# Fitting a minibinder to asparagine synthase

A surface that mixes oily side chains with charges and exposed backbone poses a chemical problem: a binder must cover the nonpolar parts without stranding polar groups away from water. This site on Pseudoclavibacter asparagine synthase offered such a mixture, spread over helices and loops.

Target sequence, possibly a single domain of the enzyme: MMFRWRRKSRTASTSQQTKPKKKTGLPPVIFPELSEAIDDGILLALRIVRLDVKNAIIKRTVGEKVPFAAADYRDAANASLDRVLKELRYSAERVAGVRDRARPGRSLSAHDYRHADIETLSFRERASQAVSERIEADREDEAYVDGLIERARADAWTEISAHIERELLDPWSKDSPRMQLPSSPEDDPERGERFDDLEKELRKLAREAKIQERRDAKQRERS

Starting minibinder, 63 residues: MKKESRIKFIRLIIILKKLIKIAEERGDPGKAKFYKKLLKFVIEVLALLSGDPDEVEEIEKLT

Predicted starting complex, target first:
């Protein structure tokens, strides 16, 4: 399940509640603003797309040694958007189905908690539908899709640099002081061992890239 | 490329250049050779993810 909005608790936004029209003896159902739910849903959906494209970028650039060009990832971005939109549509249909089964059409009493569930499900359906409609409209602009690709590229930078930094500075980045450079391995044996581990890991990354380069060179010779 | 991503890569290059200098000053050619290979790998990744050799040259000048 990728797209789920929780009904907000009273802790975060009680003073900002939309005041309901008072027609029953039940306490009013507290919902987040629809605009907030739509914004949150869009951010979640686009984070999934960014993750998919980021992985494609790492595979093609670092793994296959193909320099970055945004055009190479438009198909991957649009495929991920298609999956996300399909999931949003399916979620809205499921919520509507559950709501319709929970609405027998005969008797809702003043203390019937199923009425509150129906309102919650209706809210979730509206939010999911609105998110999908907004993304469908936005994706028609090539700049929107290219913007997602550029954000995924930045995510790839962050992941690769964080991996290297973690291997170089692991005890310093987890439990260590704010600004320390590694000491000599001979002066700090635990730190020396960590440098050897980092060296091994990075040699592995370099070897994998070199193996791919040799495969590519052999392919060119056979063509 | 975003400013935050550039800063992280610049920091890595600076750290690696300092580690090379330290290893050379201490007479540890094995460590110096390793850090130089790692620096070369970092610059290769930068070039691949940038796709723009002018950006790579600019970052190398800053470090």

Every structure and binding effect described here was computed, and none was measured. Each mutant was made from the best design so far, the incumbent, and compared with it. Residues belong to the binder unless marked as the target's.

## 1. R11W and L48F

The mutant carrying R11W and L48F underperformed in silico. On helix 1, R11 had no steady partner, whereas tryptophan reached target L205. On helix 2, L48 had rested against target T61, K65 and P67, with a backbone hydrogen bond to target F68. Phenylalanine kept these and added target V66, but the binder shifted, separating L12 from target E165 and L49 from target T61. The added bulk may have disturbed the fit elsewhere.

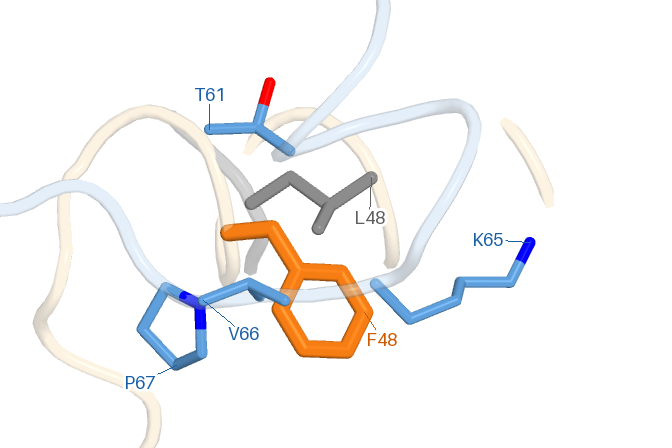
L48F beside target T61, K65, V66 and P67 (blue), with the old side chain gray, the new one orange and the old binder laid onto the new pose. Dashes in these pictures mark polar contacts in a single prediction; only those that persist from model to model count as bonds in the text.

## 2. L16I and F41A

For L16I with F41A, the predicted effect was negative. L16 on helix 1 had leaned on target L168, which isoleucine only grazed. Alanine removed the light touch of F41, on helix 2, against target L205. As the binder moved, L12 also lost target S161 and E165, so thinner packing was a plausible cause.

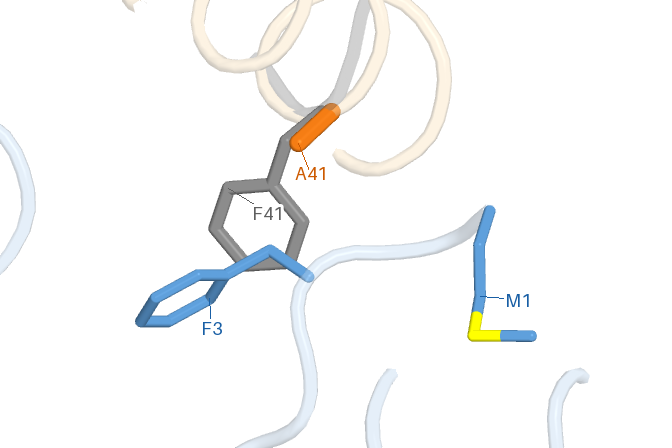
F41A with target M1 and F3, the old binder overlaid on the new pose.

## 3. F9L and R11E

F9L and R11E, both on helix 1, gave a predicted loss. Leucine met target W157 and S161 as phenylalanine had, and position 11 remained unpartnered despite its reversed charge. The pose shifted, but the contacts did not explain the result.

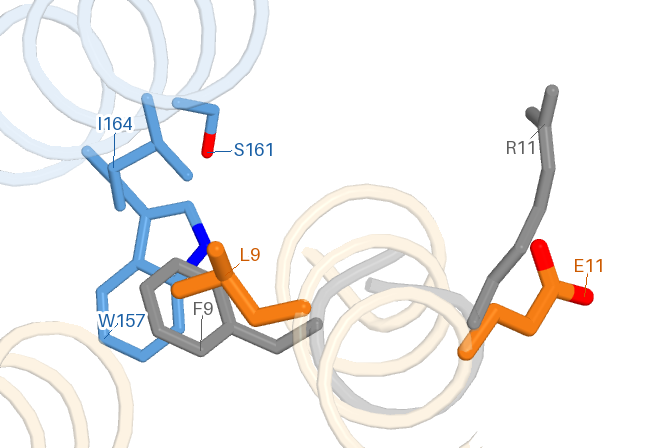
F9L and R11E with target W157, S161 and I164, the old binder overlaid on the new pose.

## 4. L12K and F34M

The calculation disfavored L12K with F34M. L12 on helix 1 had covered target S161, I164 and E165. In a shifted pose, lysine kept only the glutamate, forming a salt bridge. Position 34 on helix 2 had no steady contact either way. Charged groups are costly to draw out of water, and the bridge probably did not repay the lost nonpolar packing.

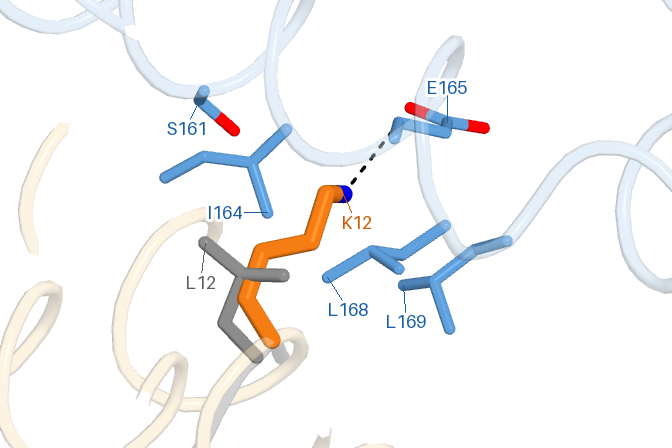
L12K with target S161, I164, E165, L168 and L169.

## 5. F41V and L48Y

With F41V and L48Y, the modelled interaction got weaker. Valine gave up the faint contact with target L205, while tyrosine retained the partners of L48 and found no new hydrogen bond for its hydroxyl. The binder moved. Shrinking position 41 or putting a ring at 48 could each have been responsible.

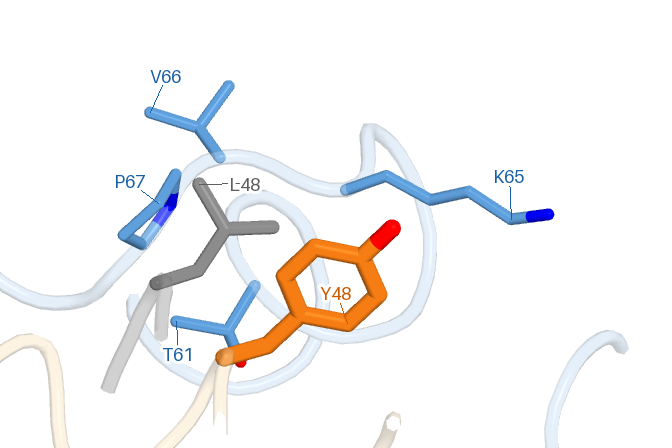
L48Y with target T61, K65, V66 and P67.

## 6. G51D and E55D

G51D with E55D underperformed in silico. G51, in the loop after helix 2, had brushed target F68 and R153, and aspartate formed a salt bridge with that arginine. Shortening E55 on helix 3 ended its marginal contact with the same residue. In the altered pose, F41 and E44 gained packing, but M1 left target W157 and S50 lost its backbone hydrogen bond to target R153. Glycine's flexibility may have mattered more than the charge pair.

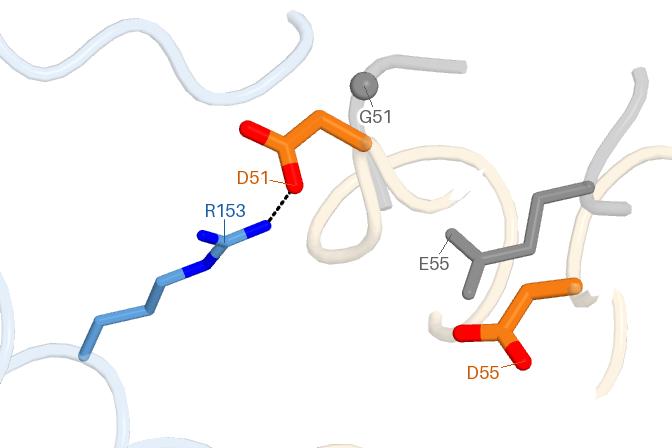
G51D and E55D with target R153, the old binder overlaid on the new pose.

## 7. M1L and L46F

M1L and L46F left predicted binding about the same, and the starting design remained the incumbent. The terminal M1 had lain against target W157, whereas leucine only skimmed target A154. On helix 2, phenylalanine preserved the contact of L46 with target W157, suggesting that this position accepted different nonpolar shapes.

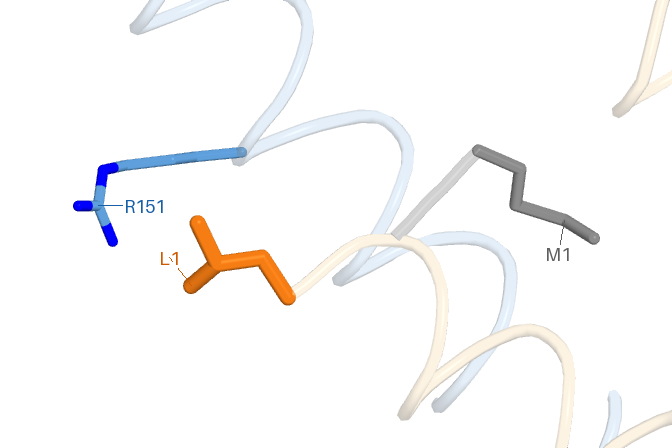
M1L with target R151, the old binder overlaid on the new pose.

## 8. F9Q and L48H

F9Q with L48H produced a large predicted loss. F9 had covered target W157 and S161, and L48 had met target T61, K65 and P67. The mutant could not be placed reliably, so its contacts were unknown. Introducing these more polar side chains at both patches may have loosened the fit.

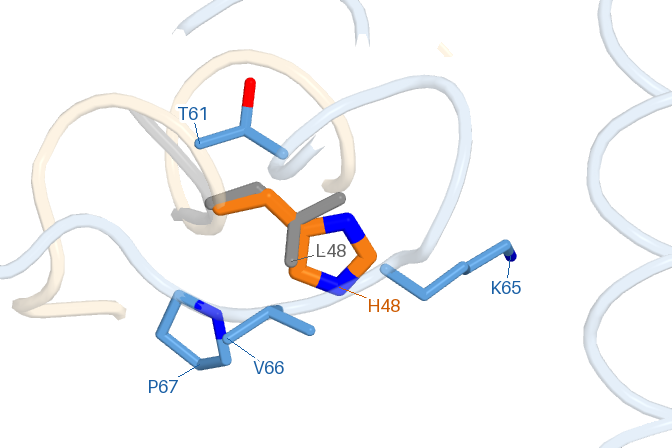
L48H with target T61, K65, V66 and P67, the mutant laid onto the incumbent's pose.

## 9. L16I and R26T

The predicted effect of L16I with R26T was roughly neutral, and neither was kept. In a shifted pose, isoleucine held the contact with target L168 this time. Threonine on helix 1 grazed target R194, where R26 had lacked a partner. Since L16I was tolerated here, F41A became the likelier cause of the loss in mutant 2.

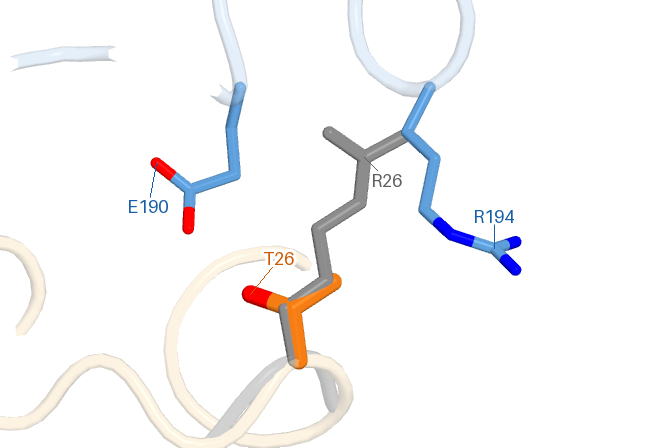
R26T with target E190 and R194, the old binder overlaid on the new pose.

## 10. L12F and L49Y

L12F and L49Y were disfavored by the calculation. Phenylalanine added target L168 to the partners of L12. On helix 2, tyrosine kept the contacts of L49 with target T61, R153 and W157, reached target I57 and I160, and hydrogen-bonded to the threonine. S5 and K8 gained polar contacts too. However, the binder shifted, L48 lost target T61, and S50 lost its bond to target R153. The larger rings perhaps bought their contacts at the expense of overall fit.

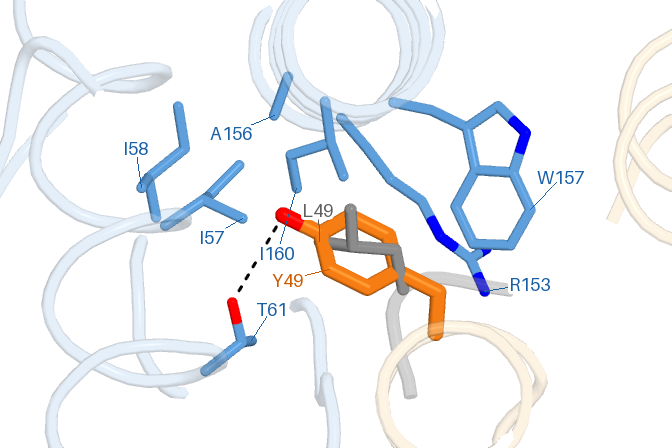
L49Y with target I57, I58, T61, R153, A156, W157 and I160.

## 11. V45K and L48I

After V45K and L48I, the modelled interaction became far weaker. V45 on helix 2 had sat against target I160, and L48 against target T61, K65 and P67, but no trustworthy pose emerged for the mutant. A charge facing isoleucine was a likely liability, although the altered branching at 48 could also have contributed.

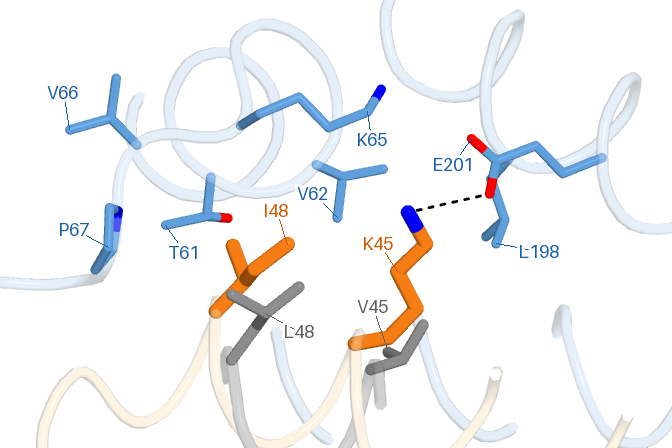
L48I and V45K with target T61, V62, K65, V66, P67, L198 and E201.

## 12. F9A and L48N

F9A with L48N gave a predicted gain, and this mutant became the incumbent. Alanine still touched target W157 but no longer target S161. Asparagine gave up target P67, kept the other contacts of L48, and hydrogen-bonded to the backbone of target T61. Elsewhere, L12 traded target E165 for target W157, while S5 and K8 gained hydrogen bonds to target W157 and T158, respectively.

The small alanine may have let helix 1 settle around the tryptophan, while the amide satisfied an exposed backbone group. Because the changes came together, neither could take sole credit.

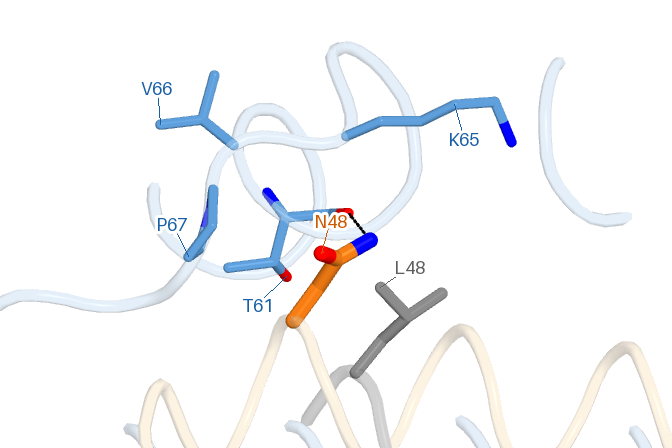
L48N with target T61, K65, V66 and P67.

## 13. K2Y and L16W

The K2Y and L16W mutant greatly underperformed the new incumbent in silico. K2, in the opening loop, had lain against target E150 and R151, close to the latter's like charge. Tyrosine instead met target R153 and A154, hydrogen-bonding to the arginine. Tryptophan at 16 reached target I164 as well as L168. Despite some other new contacts, the shifted binder lost the links from K8, L12 and Y35 to target T158, W157 and L168, respectively. Bulk may have levered helix 1 out of place.

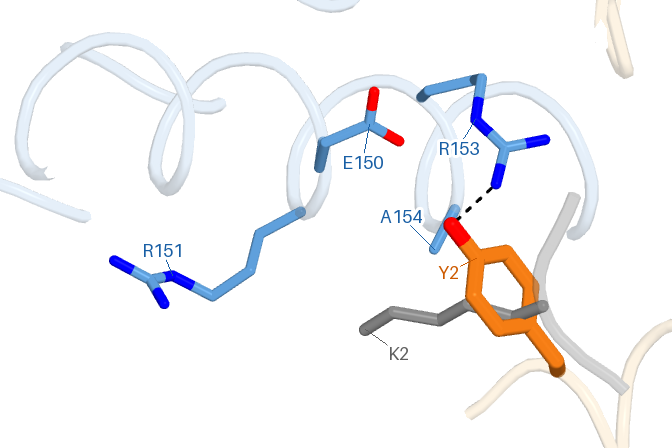
K2Y with target E150, R151, R153 and A154.

## 14. A9S and N48D

A9S with N48D had a negative predicted effect. Serine scarcely reached target W157, against which alanine had rested. Aspartate left target T61 and K65, touching target P67 and bonding to the backbone of target F68. The binder moved, and S5 and K8 lost their recently gained hydrogen bonds. Unlike asparagine, a charged aspartate side chain cannot donate a hydrogen bond, which may explain the broken link to target T61.

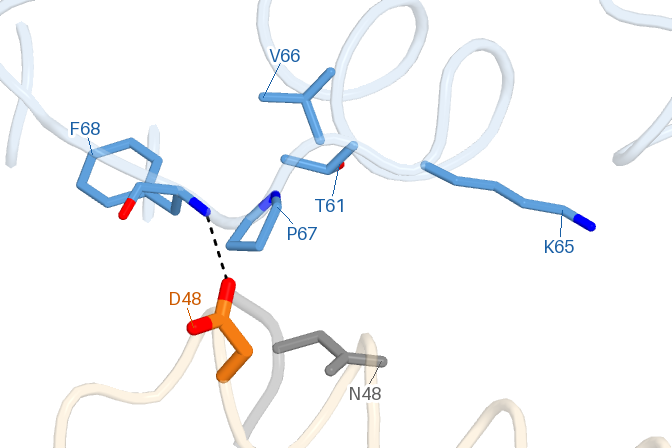
N48D with target T61, K65, V66, P67 and F68.

## 15. L16V and L46I

L16V with L46I outperformed the incumbent in silico, and both changes were kept. Valine withdrew from target L168, while isoleucine maintained the contact of L46 with target W157. In the new pose F41 gained target E199, but K8, Y35 and V45 lost their links to target T158, L168 and I160, respectively. These contacts did not readily explain the gain.

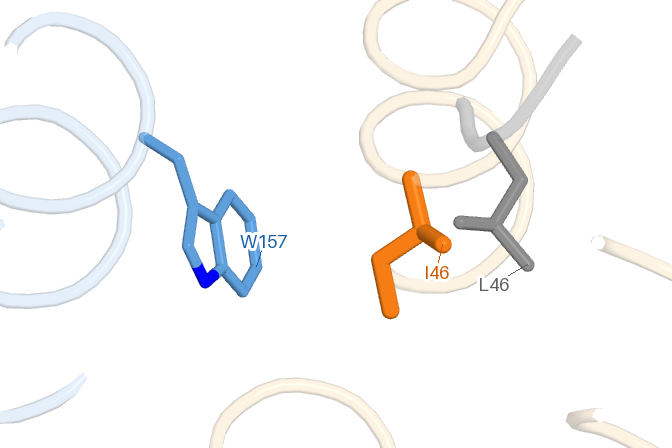
L46I with target W157.

## What this target wants from a binder

The best design combined F9A, L16V, L46I and L48N. It far outperformed the start in silico, with a confidently predicted interface.

Final sequence: MKKESRIKAIRLIIIVKKLIKIAEERGDPGKAKFYKKLLKFVIEVIANLSGDPDEVEEIEKLT

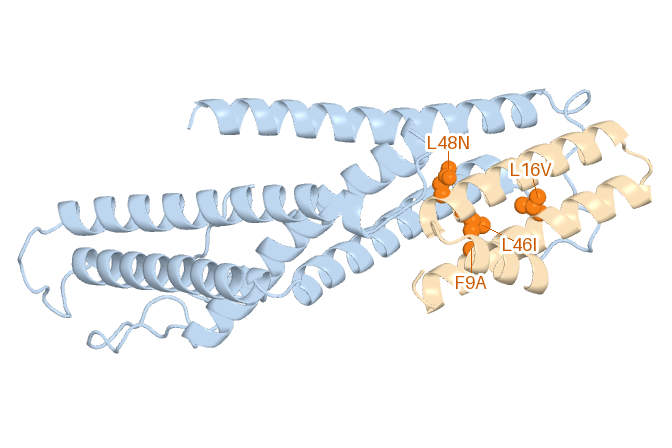
The final complex, with the target pale blue, the binder pale orange and side chains that differ from the start as orange spheres.

The predictions favored nonpolar cover for target W157, supplied by M1, A9, L12, I46 and L49, with L12 and V42 against target I164. Further along, F34, L38 and F41 gathered around target F195, and L19, I22 and Y35 met target L181. Polar contacts completed the modelled interface: K8 bonded to target S161, E44 paired with target K65, K31 bonded to the backbone of target L181 and P182, and L49 and S50 made backbone hydrogen bonds to target R153.

Although changes were only tested in pairs, the calculation favored alanine at 9 alongside a neutral amide at 48, and compact branched side chains at 16 and 46. It also favored keeping leucine at 12 and 49, phenylalanine at 41 and glycine at 51. The predictions argued against mutants with lysine at 12 or 45, aspartate at 48, or rings at 12, 16, 48 or 49, even when those side chains made new contacts.